# Designing a minibinder against a phage GroES-family protein

The target is a GroES chaperonin family protein from an uncultured Caudovirales phage; the sequence here may be one domain of it. GroES proteins are best known as the lids that cap GroEL folding chambers. The binder is a 94-residue helical minibinder.

Target sequence: MKLYDVPRNTWVMPVEDTIAPPGAREVSVGEAVLFDHVDGMYSYCKDLHGNIVHLPAWQEVTICDNPP

Starting binder sequence: SEEELEELVEELMEEHEEDLEEALEAIEEELEKNGLDAEKILAKYKKEFRQQARRIIKRIIKRVKPGQIRKLIRKKIKEMAKELAKAIIKMVQQ

Computed backbone of the complex, before any changes:
């Protein structure tokens, strides 16, 4: 499903290759991140360590009910 | 080499400049259909759209047979434009 259709504060995993803003870390396929909200082309998410990471607003993801 | 890859990416960006401009115009048109100030909105995202296109082109070069690269680039640029327009409209509608 597209990330812009996911509810806020939901753990997701990318199912396709990701793209990050210049200078930002790329999120791996299958890496669980906590989605907060979309802001244009990208979203604000947090990785397992609490670091801010970005996924494209239209990123294909699955919902992760039990984050590692 | 990485230098040769970046040079090819820039060559393909230049080759697809008209596709990028058409994609941006398609986004503008879709935003205007939804009552949004497309010019102001696109001013915020134009640079990021082009940067994401560069990253996609680089990945296509690494994974796709040489004879299919240009066709896939054009397809991905058009797809990105449609998805960006949808994402902006959803964001504004909350």
């Amino acid at each position: 499903m597209k990330l812009y259709d996911v509810p806020r504060n939901t753990w997701v995993m990318p199912v396709e290759d990701t793209i990050a803003p210049p200078g930002a870390r790329e999120v791996s396929v299958g890496e669980a991140v906590l989605f907060d909200h979309v802001d244009g082309m990208y979203s604000y998410c947090k990785d397992l360590h609490g670091n801010i990471v970005h996924l494209p607003a239209w990123q294909e993801v699955t919902i992760c009910d039990n984050p590692p | 080499s990485e230098e040769e890859l970046e040079e090819l990416v820039e060559e393909l960006m230049e080759e697809h400049e008209e596709d990028l401009e058409e994609a941006l115009e398609a986004i503008e048109e879709e935003l205007e259909k939804n009552g949004l100030d497309a010019e102001k909105i696109l001013a915020k995202y134009k640079k990021e759209f082009r940067q994401q296109a560069r990253r996609i082109i680089k990945r296509i070069i690494k994974r796709v047979k040489p004879g299919q690269i240009r066709k896939l680039i054009r397809k991905k640029i058009k797809e990105m434009a449609k998805e960006l327009a949808k994402a902006i409209i959803k964001m504004v509608q909350q």

Every structure and outcome below is computed, not measured: each call on binding is a prediction drawn from a modelled interface. Whether any of these designs really binds is unknown.

## The site and the starting interface

The site has three neighborhoods. One is a small helical stretch with Y4 and D5, next to K2. The second is a central patch of I19, M41, Y42, P56 and W58, mostly greasy and aromatic, with D39 and G40 alongside. The third is a charged corner with D17 and E26.

The binder covers it with two helices. On helix 2, Y45 sits on the target's G40, F49 on M41, and Q52 on I19, M41 and W58 with a hydrogen bond to Y42. Further along, R55 and R59 form salt bridges with E26, R63 pairs with D17, and I56 covers I19. On helix 3, L84 rests on M41 and W58, E83 reaches K2, Y4 and W58, K86 and A87 lie against Y4, K90 touches Y4 and pairs with D5, and M91 covers D39 and G40.

Each mutant below is compared with the parent, meaning the best design so far.

## Y4, D5 and the W58 patch

Once the K90Y variant is adopted, the binder is predicted to bind the target far more loosely. In the parent, binder K90 lies against Y4 and forms a salt bridge with D5. With Y90 the model no longer settles on a trustworthy placement, so there are no new contacts to read. A likely factor is charge: tyrosine could still stack on Y4, but it can't replace lysine's positive partner for D5. The parent stays.

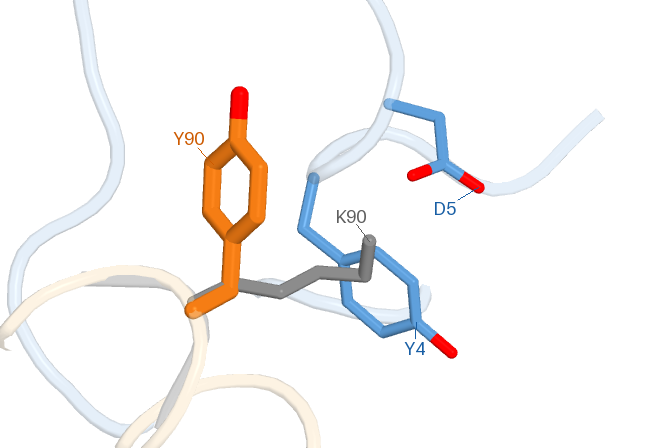
Close-up of K90Y, the variant laid onto the earlier design's pose, with the old side chain in gray, the new one in orange and target residues Y4 and D5 in blue. The close-ups each come from a single predicted structure, whose polar contacts are dashed; the text follows the consensus of the predictions, so the two can differ.

Here's my read on Y45F/E83V: probably a large loss in predicted affinity. Y45 sits on G40, while E83 bridges to K2, hydrogen-bonds to Y4 and covers part of W58. The mutant's pose is too uncertain to say what F45 and V83 touch. Valine can't offer K2 a negative charge, which may matter, but the two edits came together and the blame can't be divided. The parent is unchanged.

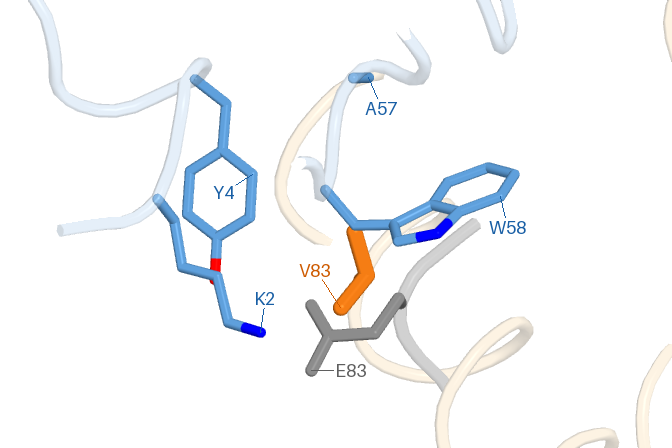
Close-up of E83V, with target residues K2, Y4, A57 and W58 drawn.

Per the run, L84Y appears to compromise predicted binding severely. L84 is a greasy contact between helix 3 and the target's M41 and W58. No dependable pose comes back with Y84. Tyrosine is bigger than leucine and carries a polar hydroxyl, so either size or polarity could be the problem. The parent keeps L84.

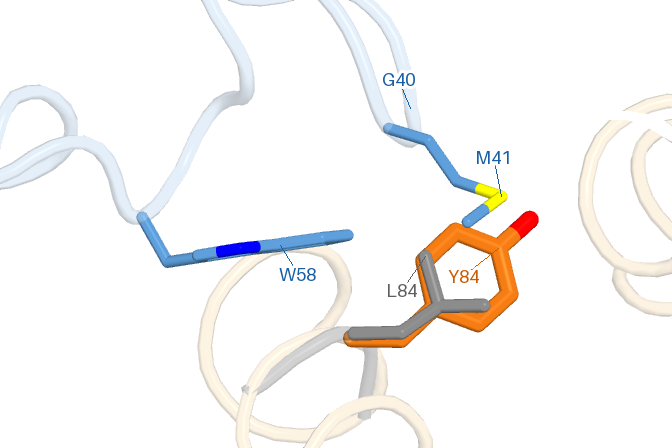
Close-up of L84Y, with target residues G40, M41 and W58 drawn.

Once the E48W/E83V variant is adopted, the binder is predicted to bind the target much more loosely. E48 only grazes M41 and Y42 in the parent, so there is little to lose there; E83 has its contacts with K2, Y4 and W58 at stake. Again the model can't place the mutant with confidence. Losing E83's charge is a plausible contributor, but W48 was never tried without V83, so its own effect is unknown. The parent stands.

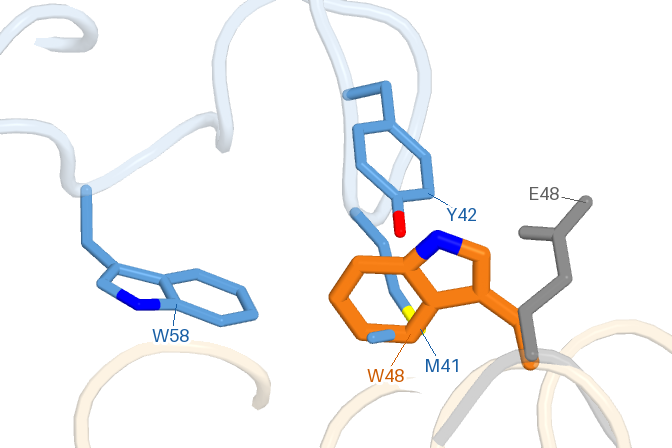
Close-up of E48W, the variant laid onto the earlier design's pose, with target residues M41, Y42 and W58 drawn.

Here's my read on Q52K/L84F: probably a large loss in predicted affinity. Q52 covers I19, M41 and W58 and hydrogen-bonds to Y42; L84 shares M41 and W58 with it. Neither replacement gets a reliable position. Putting lysine's charge into a mostly nonpolar patch looks costly, though F84 changes the same patch and may share the blame. Neither edit is kept.

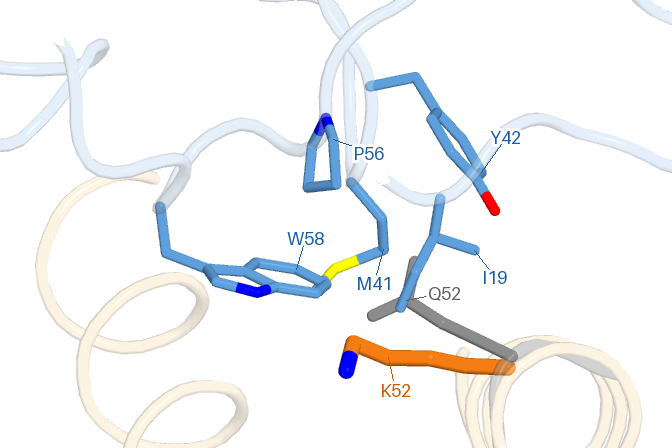
Close-up of Q52K, with target residues I19, M41, Y42, P56 and W58 drawn.

## From the E26 corner across to D39

Per the run, R59F/K86Q appears to compromise predicted binding, a plain loss rather than a drastic one. R59 hydrogen-bonds to the backbone of T18 and pairs with E26, while K86 lies against Y4. The mutant's interface isn't resolved well enough to trace. Phenylalanine can't pair with E26, which probably hurts, but K86Q's share is unknown. The parent carries on unchanged.

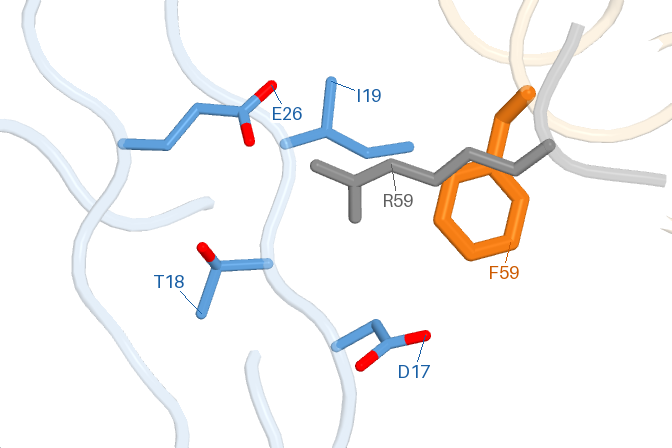
Close-up of R59F, with target residues D17, T18, I19 and E26 drawn.

Once the Q52M variant is adopted, the binder is predicted to bind the target far more tightly. M52 keeps Q52's contacts with I19, M41 and W58 and adds P56. It gives up the hydrogen bond to Y42 but now packs against that residue instead. The likely reason is that a flexible, nonpolar side chain suits this greasy patch. Q52M is carried forward, and the parent now has M52.

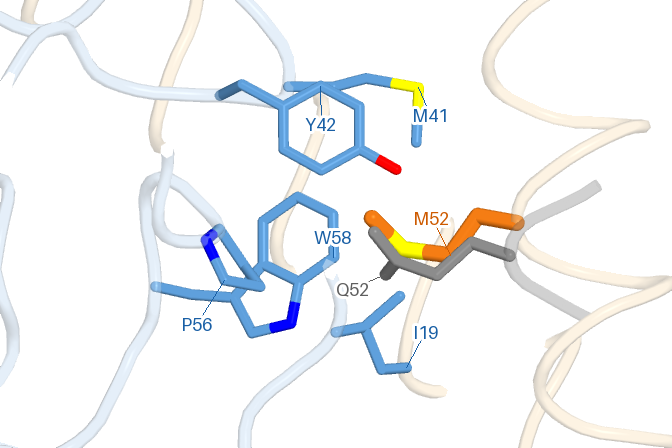
Close-up of Q52M, with target residues I19, M41, Y42, P56 and W58 drawn.

Here's my read on L84Y/K90F: probably a large loss in predicted affinity. This puts tyrosine back at the M41/W58 contact, now beside M52, and also removes the lysine that pairs with D5. No confident arrangement emerges. L84Y was costly by itself in the earlier parent, and F90 has no charge for D5, so both edits are suspects. The parent stays as it was.

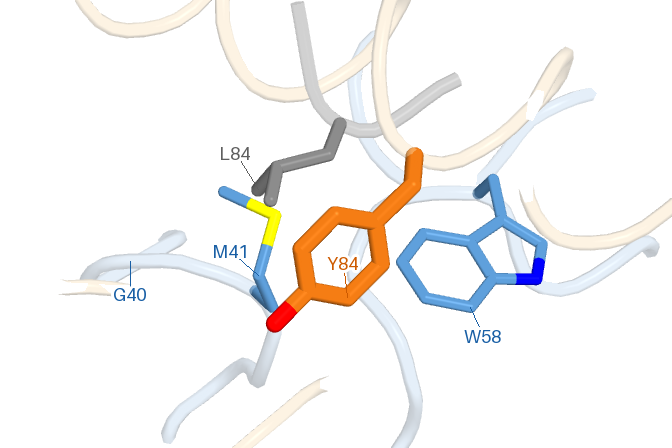
Close-up of L84Y from the double mutant, with target residues G40, M41 and W58 drawn.

Per the run, K44R appears to be neutral in predicted binding. K44 has no steady contact with the target, and R44 does no more than graze D39. The positive charge is the same before and after, so a small effect is unsurprising. K44 stays in the parent.

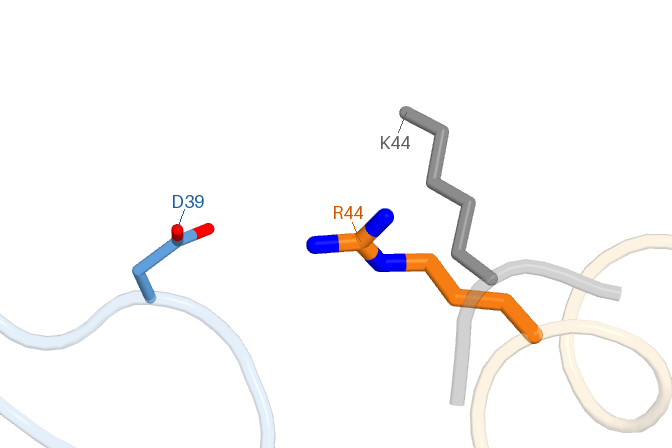
Close-up of K44R, with target residue D39 drawn.

## The D39–M41 stretch beside the W58 patch

Once the Y45E/E48R variant is adopted, the binder is predicted to bind the target more tightly, a plain gain. E45 still sits on G40 and now hydrogen-bonds to the backbone of M41. R48 goes from a glancing touch to a salt bridge with D39, a hydrogen bond to D39's backbone and packing on M41. Elsewhere, Q94 picks up a hydrogen bond to the backbone of V38, while A87 loses Y4. Swapping a negative side chain for a positive one near D39 makes sense, but the edits arrived together, so neither gets sole credit. Both go into the parent.

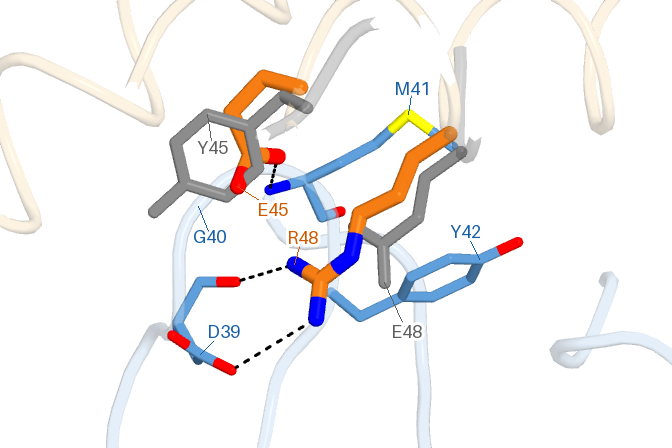
Close-up of Y45E and E48R, with target residues D39, G40, M41 and Y42 drawn.

Here's my read on L84Q: probably a large loss in predicted affinity. This time the pose is readable: Q84 keeps M41 but loses W58. R59 also drops I19, E83 loses its salt bridge with K2, and Q94 lets go of V38, while A87 regains Y4 and M91 picks up V38. Glutamine is close to leucine in size, so polarity is the likelier problem. L84 stays.

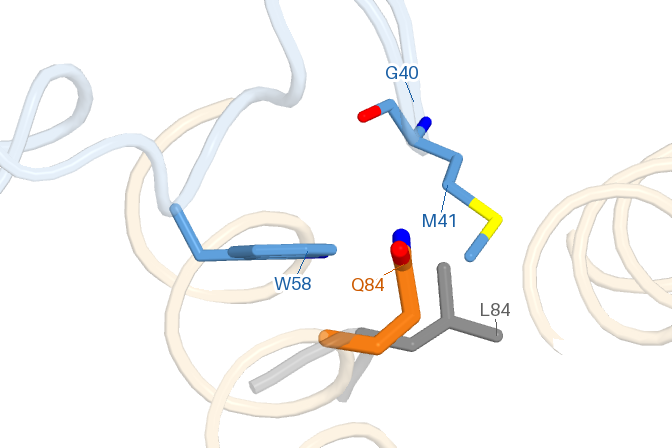
Close-up of L84Q, with target residues G40, M41 and W58 drawn.

Per the run, L24I appears to be neutral in predicted binding. Residue 24 is on helix 1 and touches no target residue before or after. F49's contact with M41 and Q94's bond to V38 disappear, while A87 returns to Y4. These shifts don't add up to a predicted change, and the edit itself is a mild swap of one greasy residue for its isomer. The parent keeps L24.

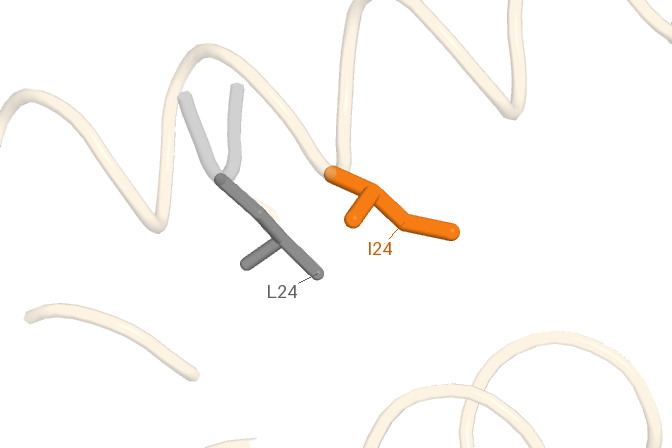
Close-up of L24I, the old binder laid onto the new pose, with no target residue close enough to be drawn.

Once the K46S/M52H variant is adopted, the binder is predicted to bind the target about as before. Residue 46 has no steady target contact in either version. H52 keeps all five of M52's partners (I19, M41, Y42, P56 and W58) and adds a hydrogen bond to Y42. Around it, R48 loses its salt bridge with D39 while K44 gains one. Histidine's aromatic ring can plausibly cover the same patch, so the similar result fits. Neither edit is adopted.

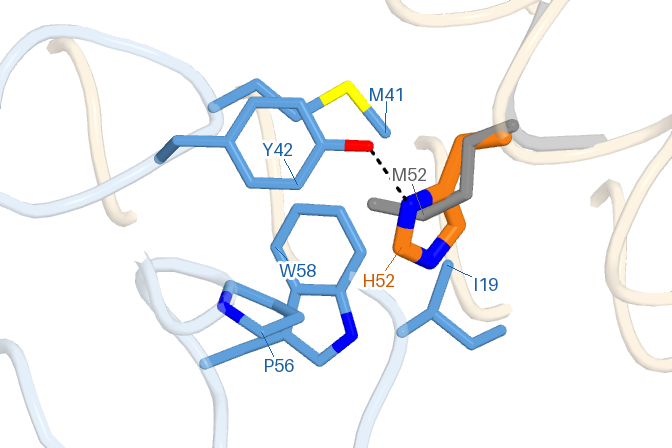
Close-up of M52H, with target residues I19, M41, Y42, P56 and W58 drawn.

Here's my read on R48E/L84I: probably a large loss in predicted affinity. E48 gives up everything R48 had at D39 and M41 and sits on Y42 instead. I84 keeps both M41 and W58. E45 also shifts, losing G40 and its bond to M41's backbone. A negative side chain near D39 should be unfavorable, which makes R48E the easier edit to suspect, but I84 isn't cleared by its contacts alone. The parent retains R48 and L84.

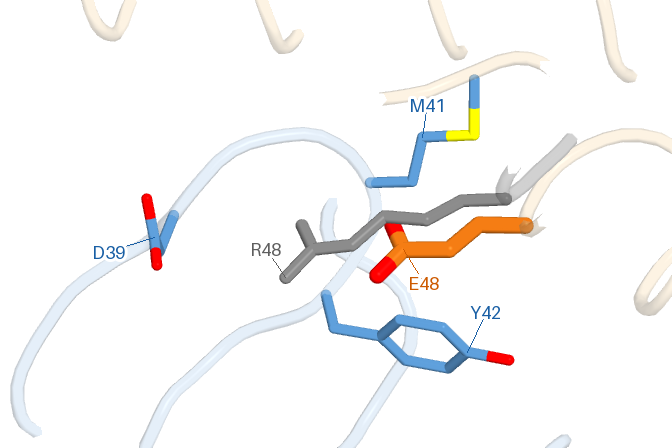
Close-up of R48E, with target residues D39, M41 and Y42 drawn.

Per the run, E45F appears to compromise predicted binding severely. F45 covers both G40 and M41, so it gains packing, but it loses E45's hydrogen bond to M41's backbone. R48's two polar links to D39 vanish as well, as does M80's contact with W58. Phenylalanine can't supply the polar contact glutamate made, and the added grease doesn't seem to compensate. E45 stays in the parent.

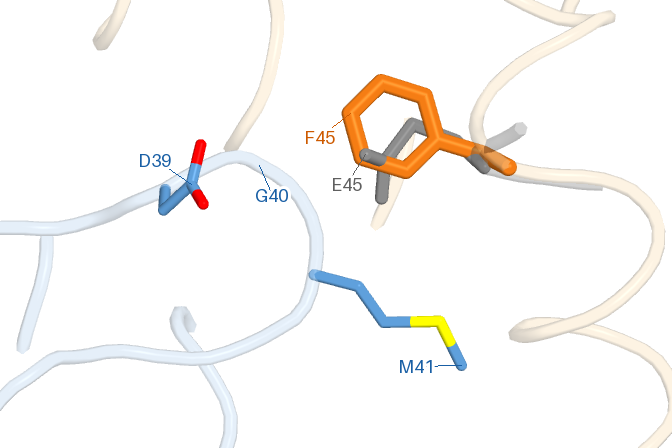
Close-up of E45F, with target residues D39, G40 and M41 drawn.

## M41 again, the far side of helix 3, and E26

Once the F49Y/L84R variant is adopted, the binder is predicted to bind the target far more loosely. F49 and L84 both rest on M41, and L84 also covers W58. The mutant has no pose worth interpreting. A charged arginine in L84's greasy spot is a likely liability; Y49 was never tested apart from it. The parent keeps both original residues.

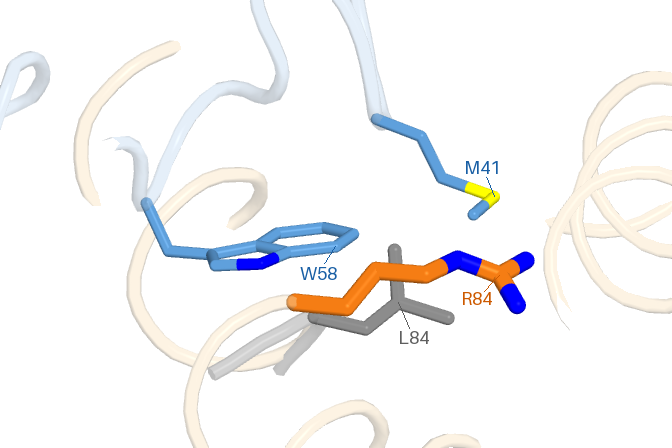
Close-up of L84R, with target residues M41 and W58 drawn.

Here's my read on K76A: probably no real difference in predicted affinity. K76 is on helix 3 but touches nothing on the target, and neither does A76. The surroundings still rearrange: K44 takes over the salt bridge with D39 from R48, A87 gains Y4, and M80 and Q94 lose W58 and V38. With no direct contact at stake, a flat result is reasonable. K76 remains.

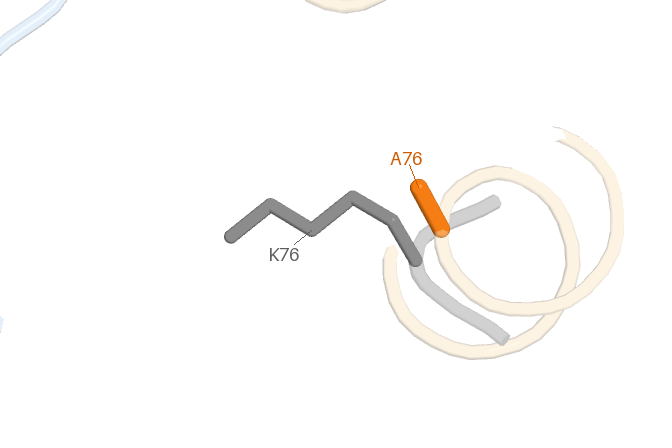
Close-up of K76A, with no target residue close enough to be drawn.

Per the run, R59Q appears to compromise predicted binding, again a plain loss. R59 hydrogen-bonds to T18's backbone, covers I19 and pairs with E26; Q59 only brushes I19. R48's salt bridge with D39 also goes, along with the M80 and Q94 contacts. Glutamine is polar but uncharged, so it can't replace the salt bridge with E26. The parent keeps R59.

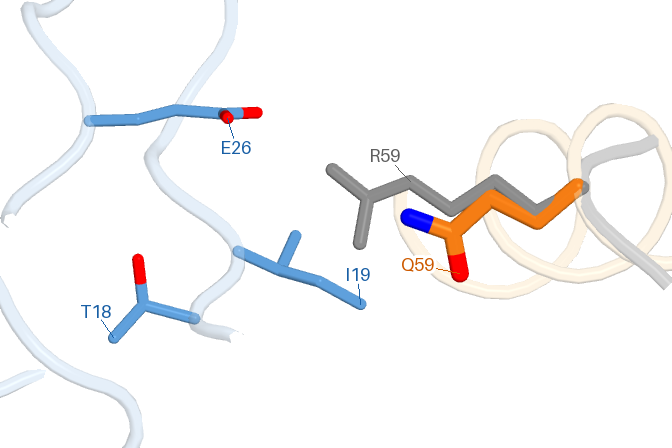
Close-up of R59Q, with target residues T18, I19 and E26 drawn.

Once the K44R variant is adopted, now in a parent with E45 and R48, the binder is predicted to bind the target as before. K44 barely reaches D39, whereas R44 forms a salt bridge with it. R48 already pairs with D39, so a second positive partner may add little. The edit isn't taken up.

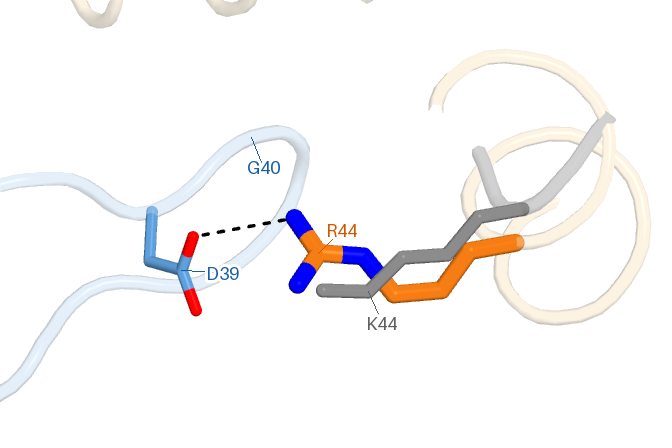
Close-up of K44R, with target residues D39 and G40 drawn.

## The assembled interface

The best design overall is the parent carrying Y45E, E48R and Q52M, predicted to bind far more tightly than the start, with a confidently modelled interface.

Best binder sequence: SEEELEELVEELMEEHEEDLEEALEAIEEELEKNGLDAEKILAKEKKRFRQMARRIIKRIIKRVKPGQIRKLIRKKIKEMAKELAKAIIKMVQQ

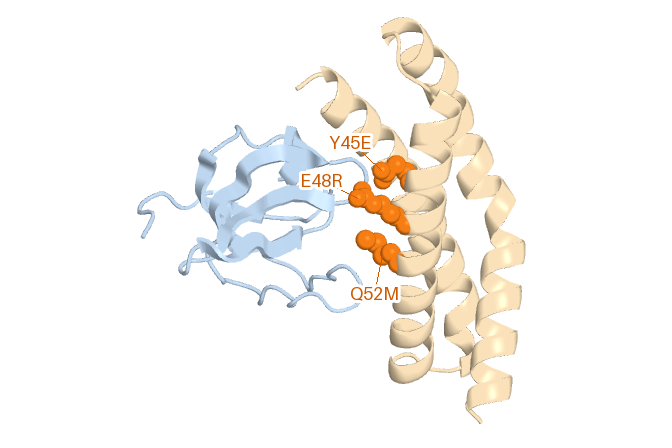
The whole complex, with the target in pale blue, the binder in pale orange and the side chains that differ from the start shown as orange spheres.

## What this target wants from a binder

The predictions favor a nonpolar center with charges matched around it. At position 52, facing I19, M41, Y42, P56 and W58, methionine is the clear improvement over glutamine. Histidine looks comparable, though it was tried only alongside K46S. Lysine is a poor bet, with the caveat that it came with L84F.

Keep leucine at 84, against M41 and W58. Tyrosine and glutamine are each predicted to be costly alone. Phenylalanine, isoleucine and arginine appeared only in losing pairs, so their own effects are less certain.

Near D39, favor a positive side chain at 48 and glutamate at 45. Those two arrived together, but E45F alone is a large predicted loss, so extra greasy contact is no substitute for glutamate there. Avoid a negative residue at 48, with some doubt because R48E was paired with L84I.

At the edges, match the target's charges. Lysine at 90 suits Y4 and D5, and arginine at 59 suits T18 and E26; removing either charge alone is predicted to hurt. Glutamate at 83 suits K2 and Y4, but valine there was tried only in pairs, so that lesson is softer.

Finally, spend little effort on positions 24, 44 and 76, where the edits tried look neutral. Don't read too much into every shifting contact, either: Q94's bond to V38 and A87's touch on Y4 come and go among mutants with no predicted change in binding.